Mutating a minibinder against a zinicin-like metallopeptidase

Our target is a zinicin-like metallopeptidase from Bacillaceae, possibly one domain of it.

Target sequence: MKQIFAFENIEDYEKYQNIIERFNEKLKNYQVELERNYALRDLPKAIVWTTEELATTVFSNVPIPAYINKNIMYITPDIYDWRNFFNQPLKGLQLPKIKAFYENLSENHLFTIVAHELTHHSDLFVDEFDGEREDSIWFEEGMCDYLSRKLTLSDREFHKIQKLNRNW

Starting minibinder: QRLDDEDIAILQAILENAPDGPPAIHQMLQSVIEKLINNRSLSSFLDPAQNKDRWFFPSRVLRFARRRKKEYRRRF

Predicted structure:
């Protein structure tokens, strides 16, 4: 899978270089797990590491800075942008535990977003009859969240995020 | 520093994924990508250095495209 660095300057790339390297190592391990047990046969052609702004304005109009489109993964590695992204819907709500979790989102939980996007490429979700993809979108999203969390988080981290989702 | 057929397919997919809009961001990306494809060795826009699995997308194109996209959104 090709690595494409799409940043407006070299300083941005250097800022994210270490987290991207750590995520690529974890992603290789997750890829092997999906290939062995979850019908991943073909990889995305490339992963584009970029900023939230470029991902949502230049490479697509999707309002989330993580997605897969025509065999290309697009991801922002910026943990502060992700913390802000998850907290926007929580503004004005009285949910202090949930707010604290996302205000302090860990690198391991951020990695589950990267793993989630790769999980969409699994043949578990391929439907040759496109008309049924909309009926199964809910199942696919739920399975991508479950697999990415279950297989990449510790048991303690997994139970923490699962408990938060029940109380929201 | 030669682009193979897989490299060309990746560049074409990135182009096809990019949204159309005034001011012609798709046309700018297309012009850059076509120059890379036709030359196959035009490394000034990608830096594949000694790592064939790593590319750097041209920063000038990204800065221009981001600015033009923001200007379009503010108007509408």
């Amino acid at each position: 899978m090709k690595q494409i660095f799409a940043f407006e300057n070299i300083e941005d790339y250097e800022k994210y270089q270490n987290i991207i390297e750590r995520f690529n190592e974890k992603l290789k391990n997750y890829q092997v797990e999906l290939e062995r047990n979850y019908a991943l046969r073909d990889l995305p052609k490339a992963i584009v590491w970029t900023t939230e702004e470029l991902a949502t304005t230049v490479f697509s109009n999707v309002p989330i800075p993580a997605y897969i489109n025509k065999n290309i993964m697009y991801i922002t590695p910026d943990i502060y942008d992700w913390r802000n992204f998850f907290n926007q819907p929580l503004k004005g709500l009285q949910l202090p535990k949930i707010k604290a979790f996302y205000e302090n989102l860990s690198e391991n939980h951020l990695f589950t977003i990267v793993a989630h996007e790769l999980t969409h490429h699994s043949d578990l979700f391929v439907d040759e009859f496109d008309g049924e993809r909309e009926d199964s979108i809910w199942f696919e999203e739920g399975m991508c969240d479950y697999l990415s969390r279950k297989l990449t988080l510790s048991d303690r981290e997994f139970h923490k995020i699962q408990k938060l989702n029940r109380n929201w | 520093q030669r682009l193979d057929d897989e490299d060309i397919a990746i560049l074409q997919a990135i182009l096809e994924n990019a949204p159309d809009g005034p001011p012609a961001i798709h046309q700018m990306l297309q012009s850059v990508i076509e120059k890379l494809i036709n030359n196959r060795s035009l490394s000034s826009f990608l830096d594949p250095a000694q790592n064939k699995d790593r590319w750097f997308f041209p920063s000038r194109v990204l800065r221009f495209a981001r600015r033009r996209k923001k200007e379009y959104r503010r108007r509408f």

Nothing here is measured in a lab: the structures and the effect of each mutation are computed predictions.

Mutant 1. We begin with N17D in the binder's first helix. N17 hydrogen bonds to the target's Y74 and the backbone of N69, and lies against N69 and K70. Predicted binding is essentially unchanged, so we keep the starting design. Aspartate gives up the backbone bond and the K70 contact but still bonds to Y74, which suggests that a small polar group reaching this tyrosine is enough.

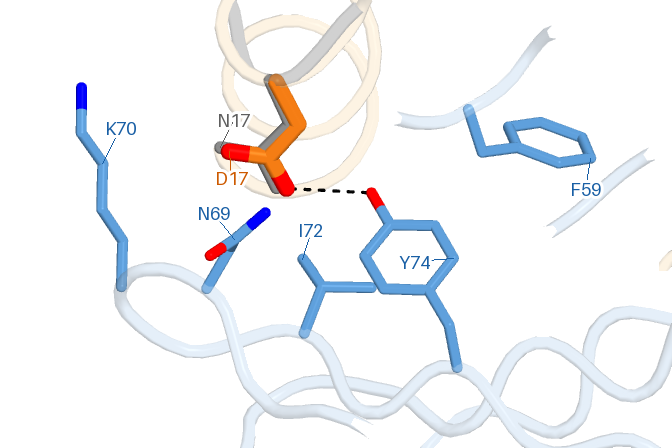
N17D near target N69, K70 and Y74, with the old side chain gray, the new one orange and target residues blue. Dashes in these pictures mark polar contacts in a single prediction; the discussion ignores those that don't recur across predictions.

Mutant 2. Next is F57N, just past the binder's strand. F57 rests on the target's I4, A6 and F59, and its backbone hydrogen bonds to that of F5. The mutation is predicted to weaken binding sharply, and we drop it. No reliable complex emerges to inspect, but a polar amide is probably a poor partner for these nonpolar side chains.

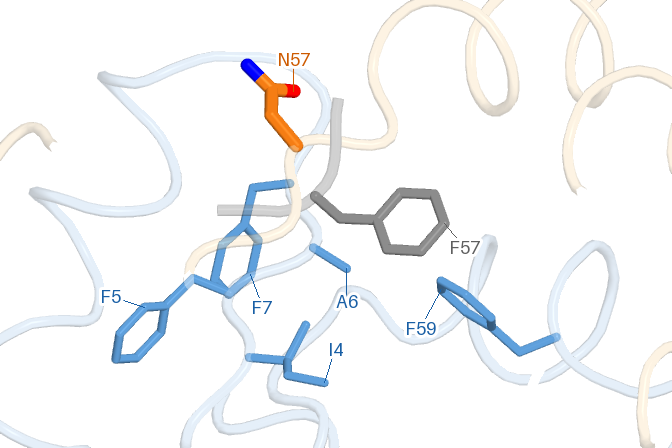
F57N overlaid on the earlier pose, with target I4, F5, A6 and F59.

Mutant 3. Back in the first helix, we try I14Q, where the isoleucine sits against the target's F59. Predicted binding becomes far weaker, so I14 stays. Again the binder cannot be placed with confidence. Both this residue and F57 touch the same target phenylalanine, and I infer that it needs a hydrophobic cover.

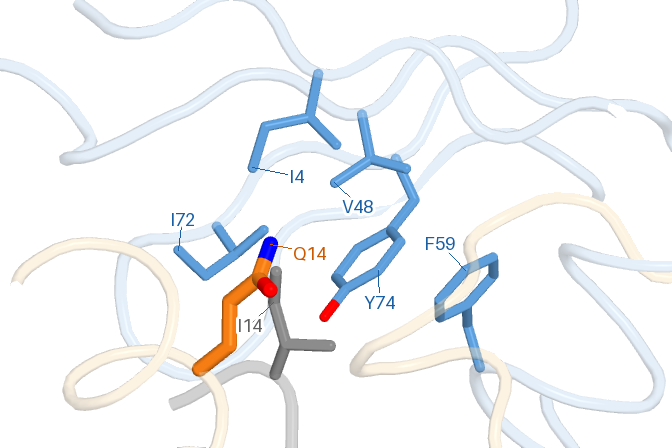
I14Q overlaid on the earlier pose, with target I4, V48, F59, I72 and Y74.

Mutant 4. Now take F57L, replacing the ring that lies on the target's I4, A6 and F59. This time predicted binding hardly moves, and we stay with the starting design. Leucine keeps all those contacts and the backbone bond to F5, while binder D53 gains a salt bridge to target K2. In this design, at least, a large aliphatic side chain seems able to stand in for the ring.

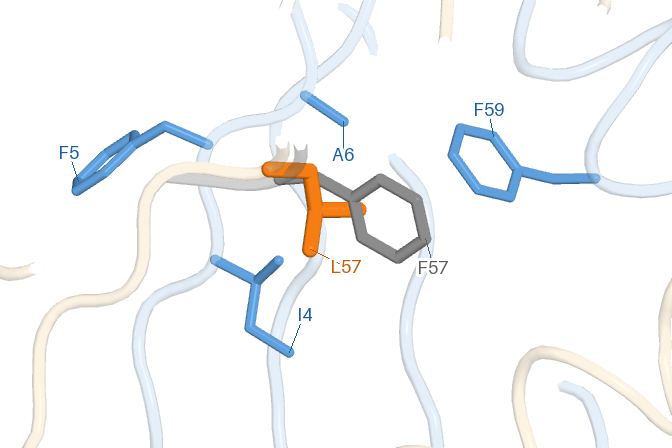
F57L with target I4, F5, A6 and F59.

Mutant 5. I10V removes one carbon from a first-helix residue that touches the target's K2, K45 and A46. It is predicted to strengthen binding, and becomes the best design so far. Valine keeps those neighbors and adds target I72. The bridge from binder D53 to target K2 appears again, while binder E16 loses its bridge to K70 and binder F57 leaves I4. The helix may settle a little differently, but these mixed changes give no clear cause.

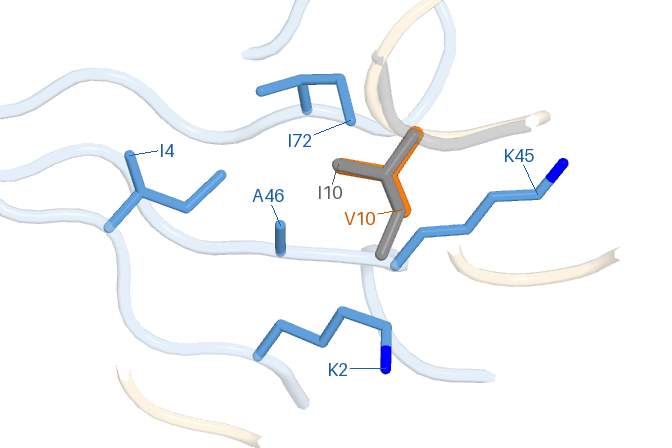
I10V with target K2, I4, K45, A46 and I72.

Mutant 6. Carrying V10 forward, we make N17M. The asparagine touches the target's K70 and hydrogen bonds to Y74 and the N69 backbone. Methionine is predicted to weaken binding, and is set aside. It lies against target F59 instead, with neither hydrogen bond, and binder P19 loses touch with target N61. Binder E16 and F57 recover their earlier contacts, but apparently that does not pay for the lost polar anchor.

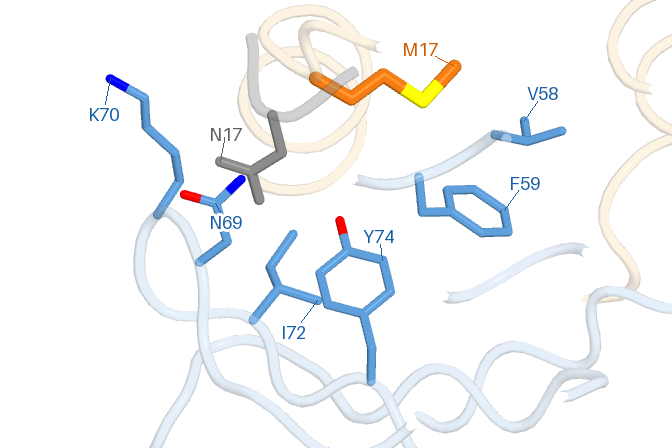
N17M with target F59, N69, K70 and Y74.

Mutant 7. N17V puts a smaller, branched side chain in place of that same link to the target's N69, K70 and Y74. Binding is again predicted to weaken, so we keep N17. Valine only grazes target V58 and F59, and binder P19 comes away from S60 and N61, though a couple of polar contacts form elsewhere. Of the replacements so far, only aspartate keeps the bond to Y74, and only aspartate is tolerated, so that bond probably matters.

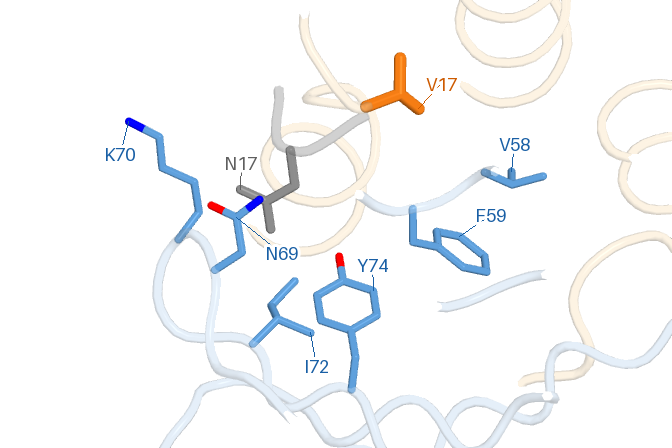
N17V with target V58, F59, N69, K70 and Y74.

Mutant 8. Here three mutations come together: E6K, N17S and L62Y. Binder E6 has no lasting contact with the target, N17 makes the hydrogen bonds we just saw, and L62, in the third helix, nestles among the target's A6, F7, L54 and F59. The combination is predicted to weaken binding severely, and we discard it. There is no trustworthy complex to examine. Serine might be too short, tyrosine too bulky or lysine wrongly charged, but this mutant cannot separate those possibilities.

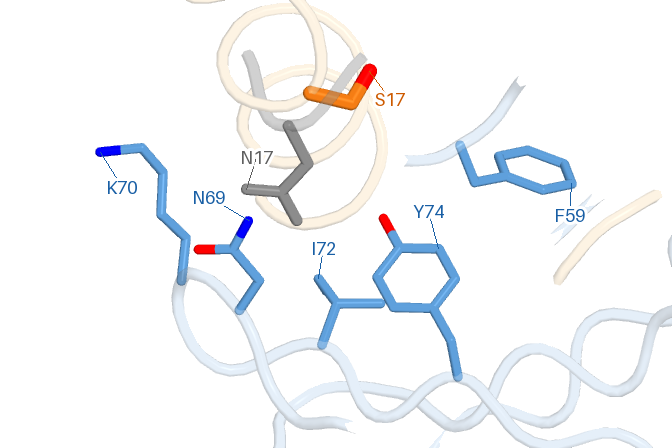
N17S overlaid on the earlier pose, with target N69, K70 and Y74.

Mutant 9. We turn to A65E in the third helix, where alanine touches the target's V58. The prediction shows no real change in binding, and we keep alanine. Glutamate touches the same valine and gains nothing else. Presumably its carbon stem makes the contact while the charge stays in solvent.

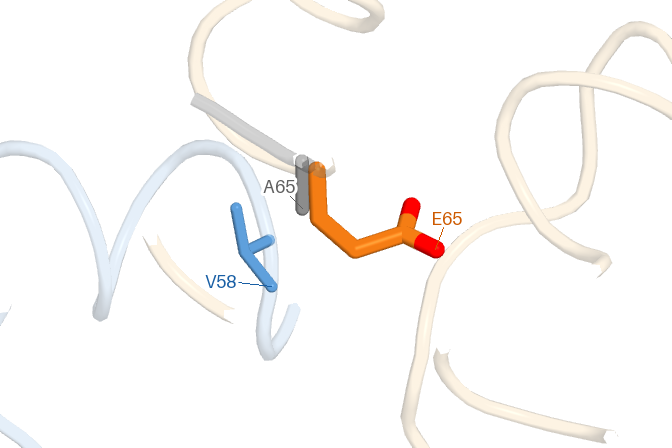
A65E with target V58.

Mutant 10. One turn along is K69R, at a lysine that leans on the target's T57. Predicted binding stays about level, so the best design so far stands. Arginine keeps that contact and adds a hydrogen bond to the T57 backbone. Such a bond may merely replace one to water, which would explain why it earns so little.

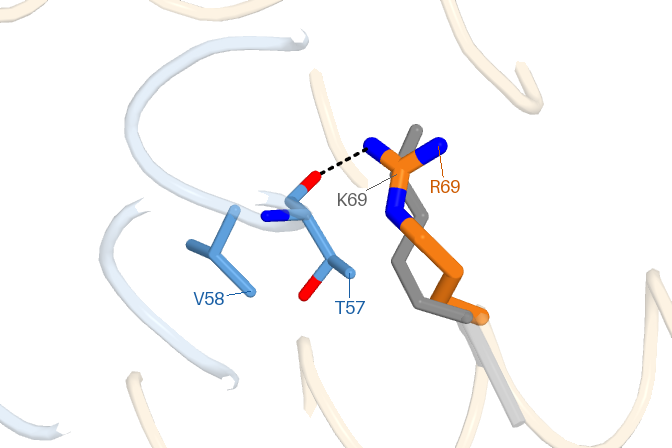
K69R with target T57 and V58.

Mutant 11. Now we take E6K by itself, changing a first-helix residue with no persistent target contact. It is predicted to weaken binding drastically, and E6 stays. No dependable complex is found, so contacts cannot explain this. Nearby binder residues touch the target's K2 and K45, however, and a positive charge here may be repelled. This mutation alone could account for mutant 8, which therefore tells us little about N17S or L62Y.

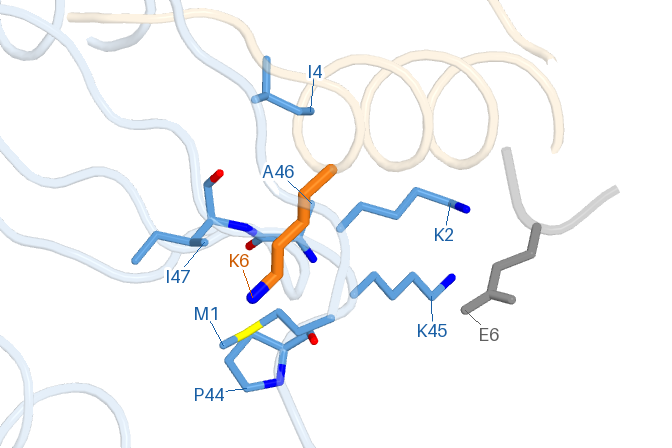
E6K overlaid on the earlier pose, with target K2, P44, K45 and A46.

Mutant 12. R66M changes a third-helix arginine that lies along the target's E8 and E53 and forms a salt bridge with E8. The mutation is predicted to strengthen binding, and this is now the best design so far. Methionine gives up the bridge, still touches both glutamates, and reaches target L54. Binder E16 also regains its bridge to target K70. Despite the acidic surroundings, covering that leucine seems to be worth more than an exposed charge pair.

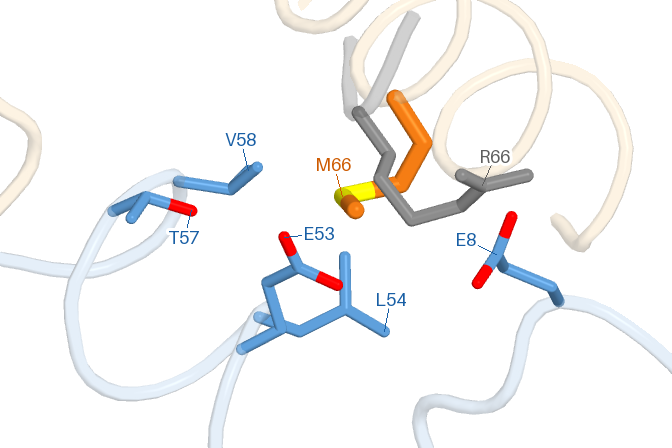
R66M with target E8, E53 and L54.

Mutant 13. On top of M66 we combine V10I, A18S and K69L. Binder V10 touches the target's K2, K45, A46 and I72, and A18, in a loop, just brushes V58 and F59. Binder K69 rests on T57 and, in this design, forms a salt bridge with E53. Together the mutations are predicted to strengthen binding, and all three go forward in the best design so far. The restored isoleucine keeps valine's contacts, including I72, and serine remains peripheral. Leucine holds on to T57 without the bridge, and the backbone of binder K52 gains a hydrogen bond to target K2. We cannot credit any single mutation, but valine at position 10 is evidently not essential.

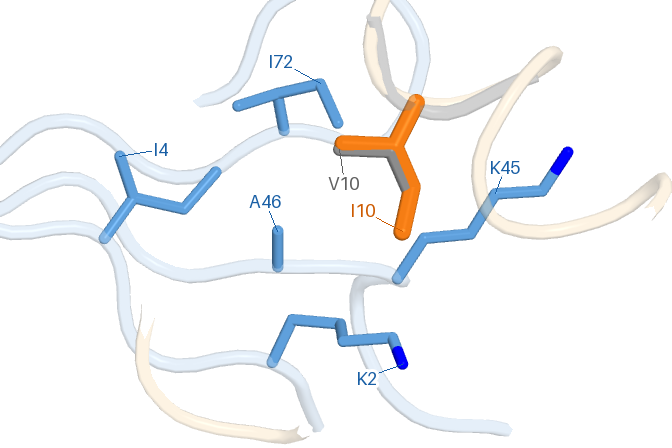
V10I with target K2, I4, K45, A46 and I72.

Mutant 14. Near the start of the third helix we try S59P. The serine touches the target's E8 and hydrogen bonds to the backbone of F7. Predicted binding is much the same, and we retain serine. Proline loses the bond but stays against E8, which binder L62 now touches too. Proline often fits at the beginning of a helix, and the serine's bond appears dispensable.

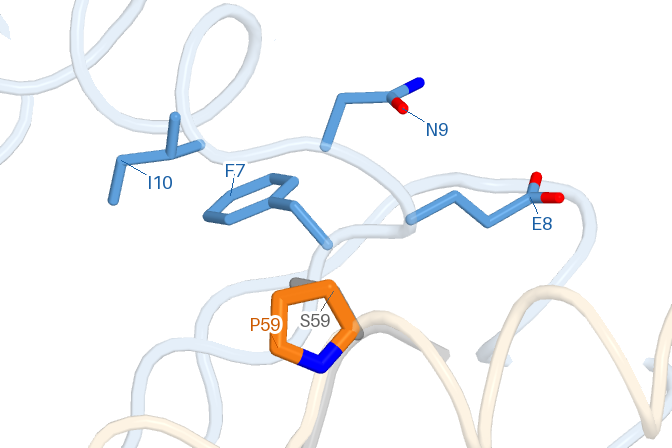
S59P with target F7, E8, N9 and I10.

Mutant 15. S59Y swaps that same serine, with its links to the target's F7 and E8, for a large ring. Again there is no appreciable change in predicted binding, and serine stays. Tyrosine lacks the F7 bond but spreads across target E8, N9 and I10. This looks like a roomy edge of the interface, where extra contact brings little net gain.

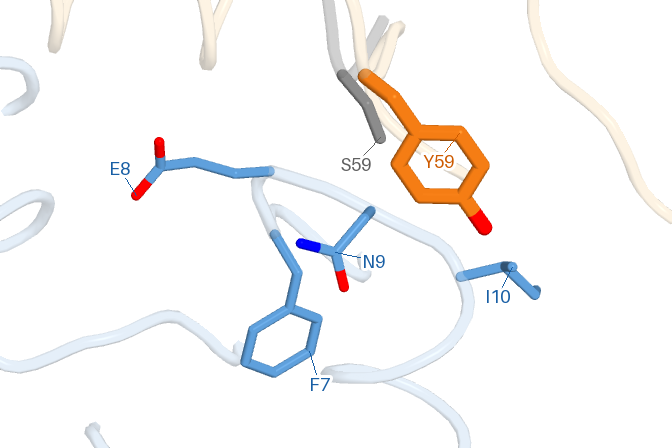
S59Y with target F7, E8, N9 and I10.

Mutant 16. We revisit F57L in the current design, where F57 touches the target's A6 and F59 and pairs with the F5 backbone. Here it is predicted to weaken binding, so phenylalanine stays. Leucine keeps those contacts and adds target I4, and binder N17 gains a bond to N69. But the third helix loses ground: L62 leaves target F59, A65 leaves V58, and R73 loses its salt bridge to E53. Perhaps the ring helps seat that helix in this design. A mutation that is neutral in one background need not be neutral in another.

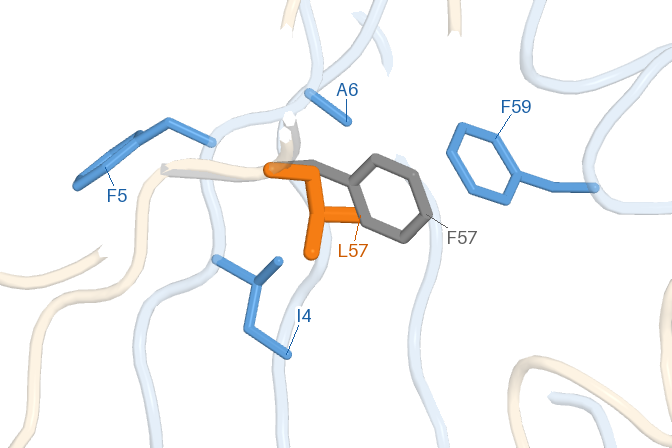
F57L with target I4, F5, A6 and F59.

Mutant 17. M66K puts a positive charge where methionine lies on the target's E8, E53 and L54. The prediction is that binding weakens, and we keep methionine. Lysine forms salt bridges with both glutamates, and binder S18 gains a hydrogen bond to the backbone of target V58, yet the L54 contact is gone. Arginine misses that leucine too, which supports the idea that nonpolar contact matters more here than charge pairing.

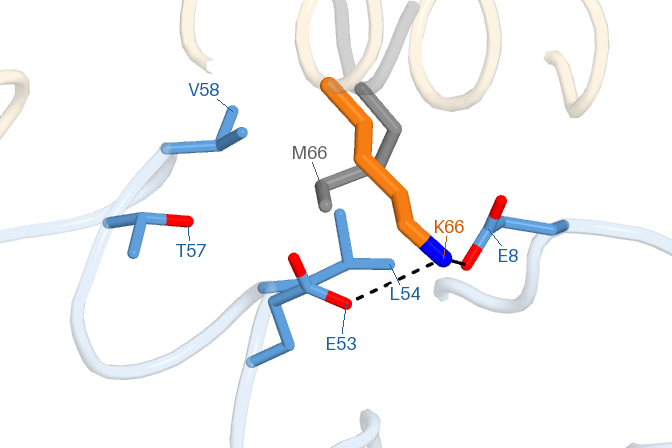
M66K with target E8, E53 and L54.

The best design overall is mutant 13, which is predicted to bind far more strongly than the start. With position 10 back to isoleucine, it differs only by A18S, R66M and K69L.

Final sequence: QRLDDEDIAILQAILENSPDGPPAIHQMLQSVIEKLINNRSLSSFLDPAQNKDRWFFPSRVLRFAMRRLKEYRRRF

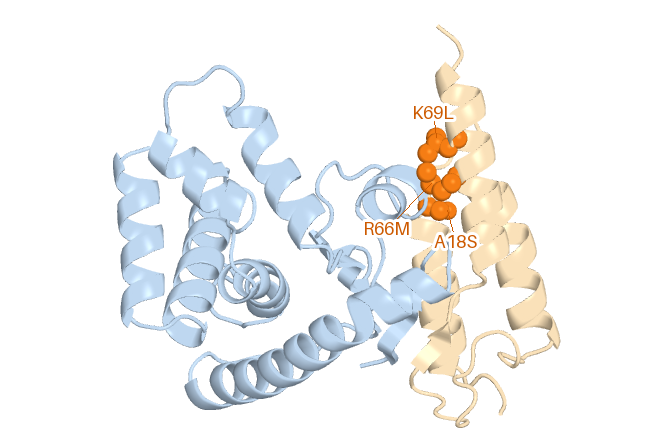
The final complex, with the target pale blue, the binder pale orange and side chains that differ from the start as orange spheres.

So what does this target want? The predictions favor a binder that pairs its backbone with the target's Q3 and F5, through D53, W55 and F57, and covers the nonpolar surface around the target's A6, L54, F59 and I72. That means a hydrophobic residue such as isoleucine at binder position 14, phenylalanine at 57, isoleucine or valine at 10, and methionine at 66 to reach target L54. Binder R54, W55, F56 and L62 also sit in the interface, but none is tested on its own. At position 17, the predictions favor asparagine or aspartate, able to hydrogen bond to target Y74. Positions 59, 65 and 69 appear more forgiving.

They argue against polar amides at binder positions 14 and 57, hydrophobic replacements at 17, and lysine at 6, even though that position makes no steady contact. At 66, they favor keeping the nonpolar contact over adding salt bridges, however inviting the target's glutamates look.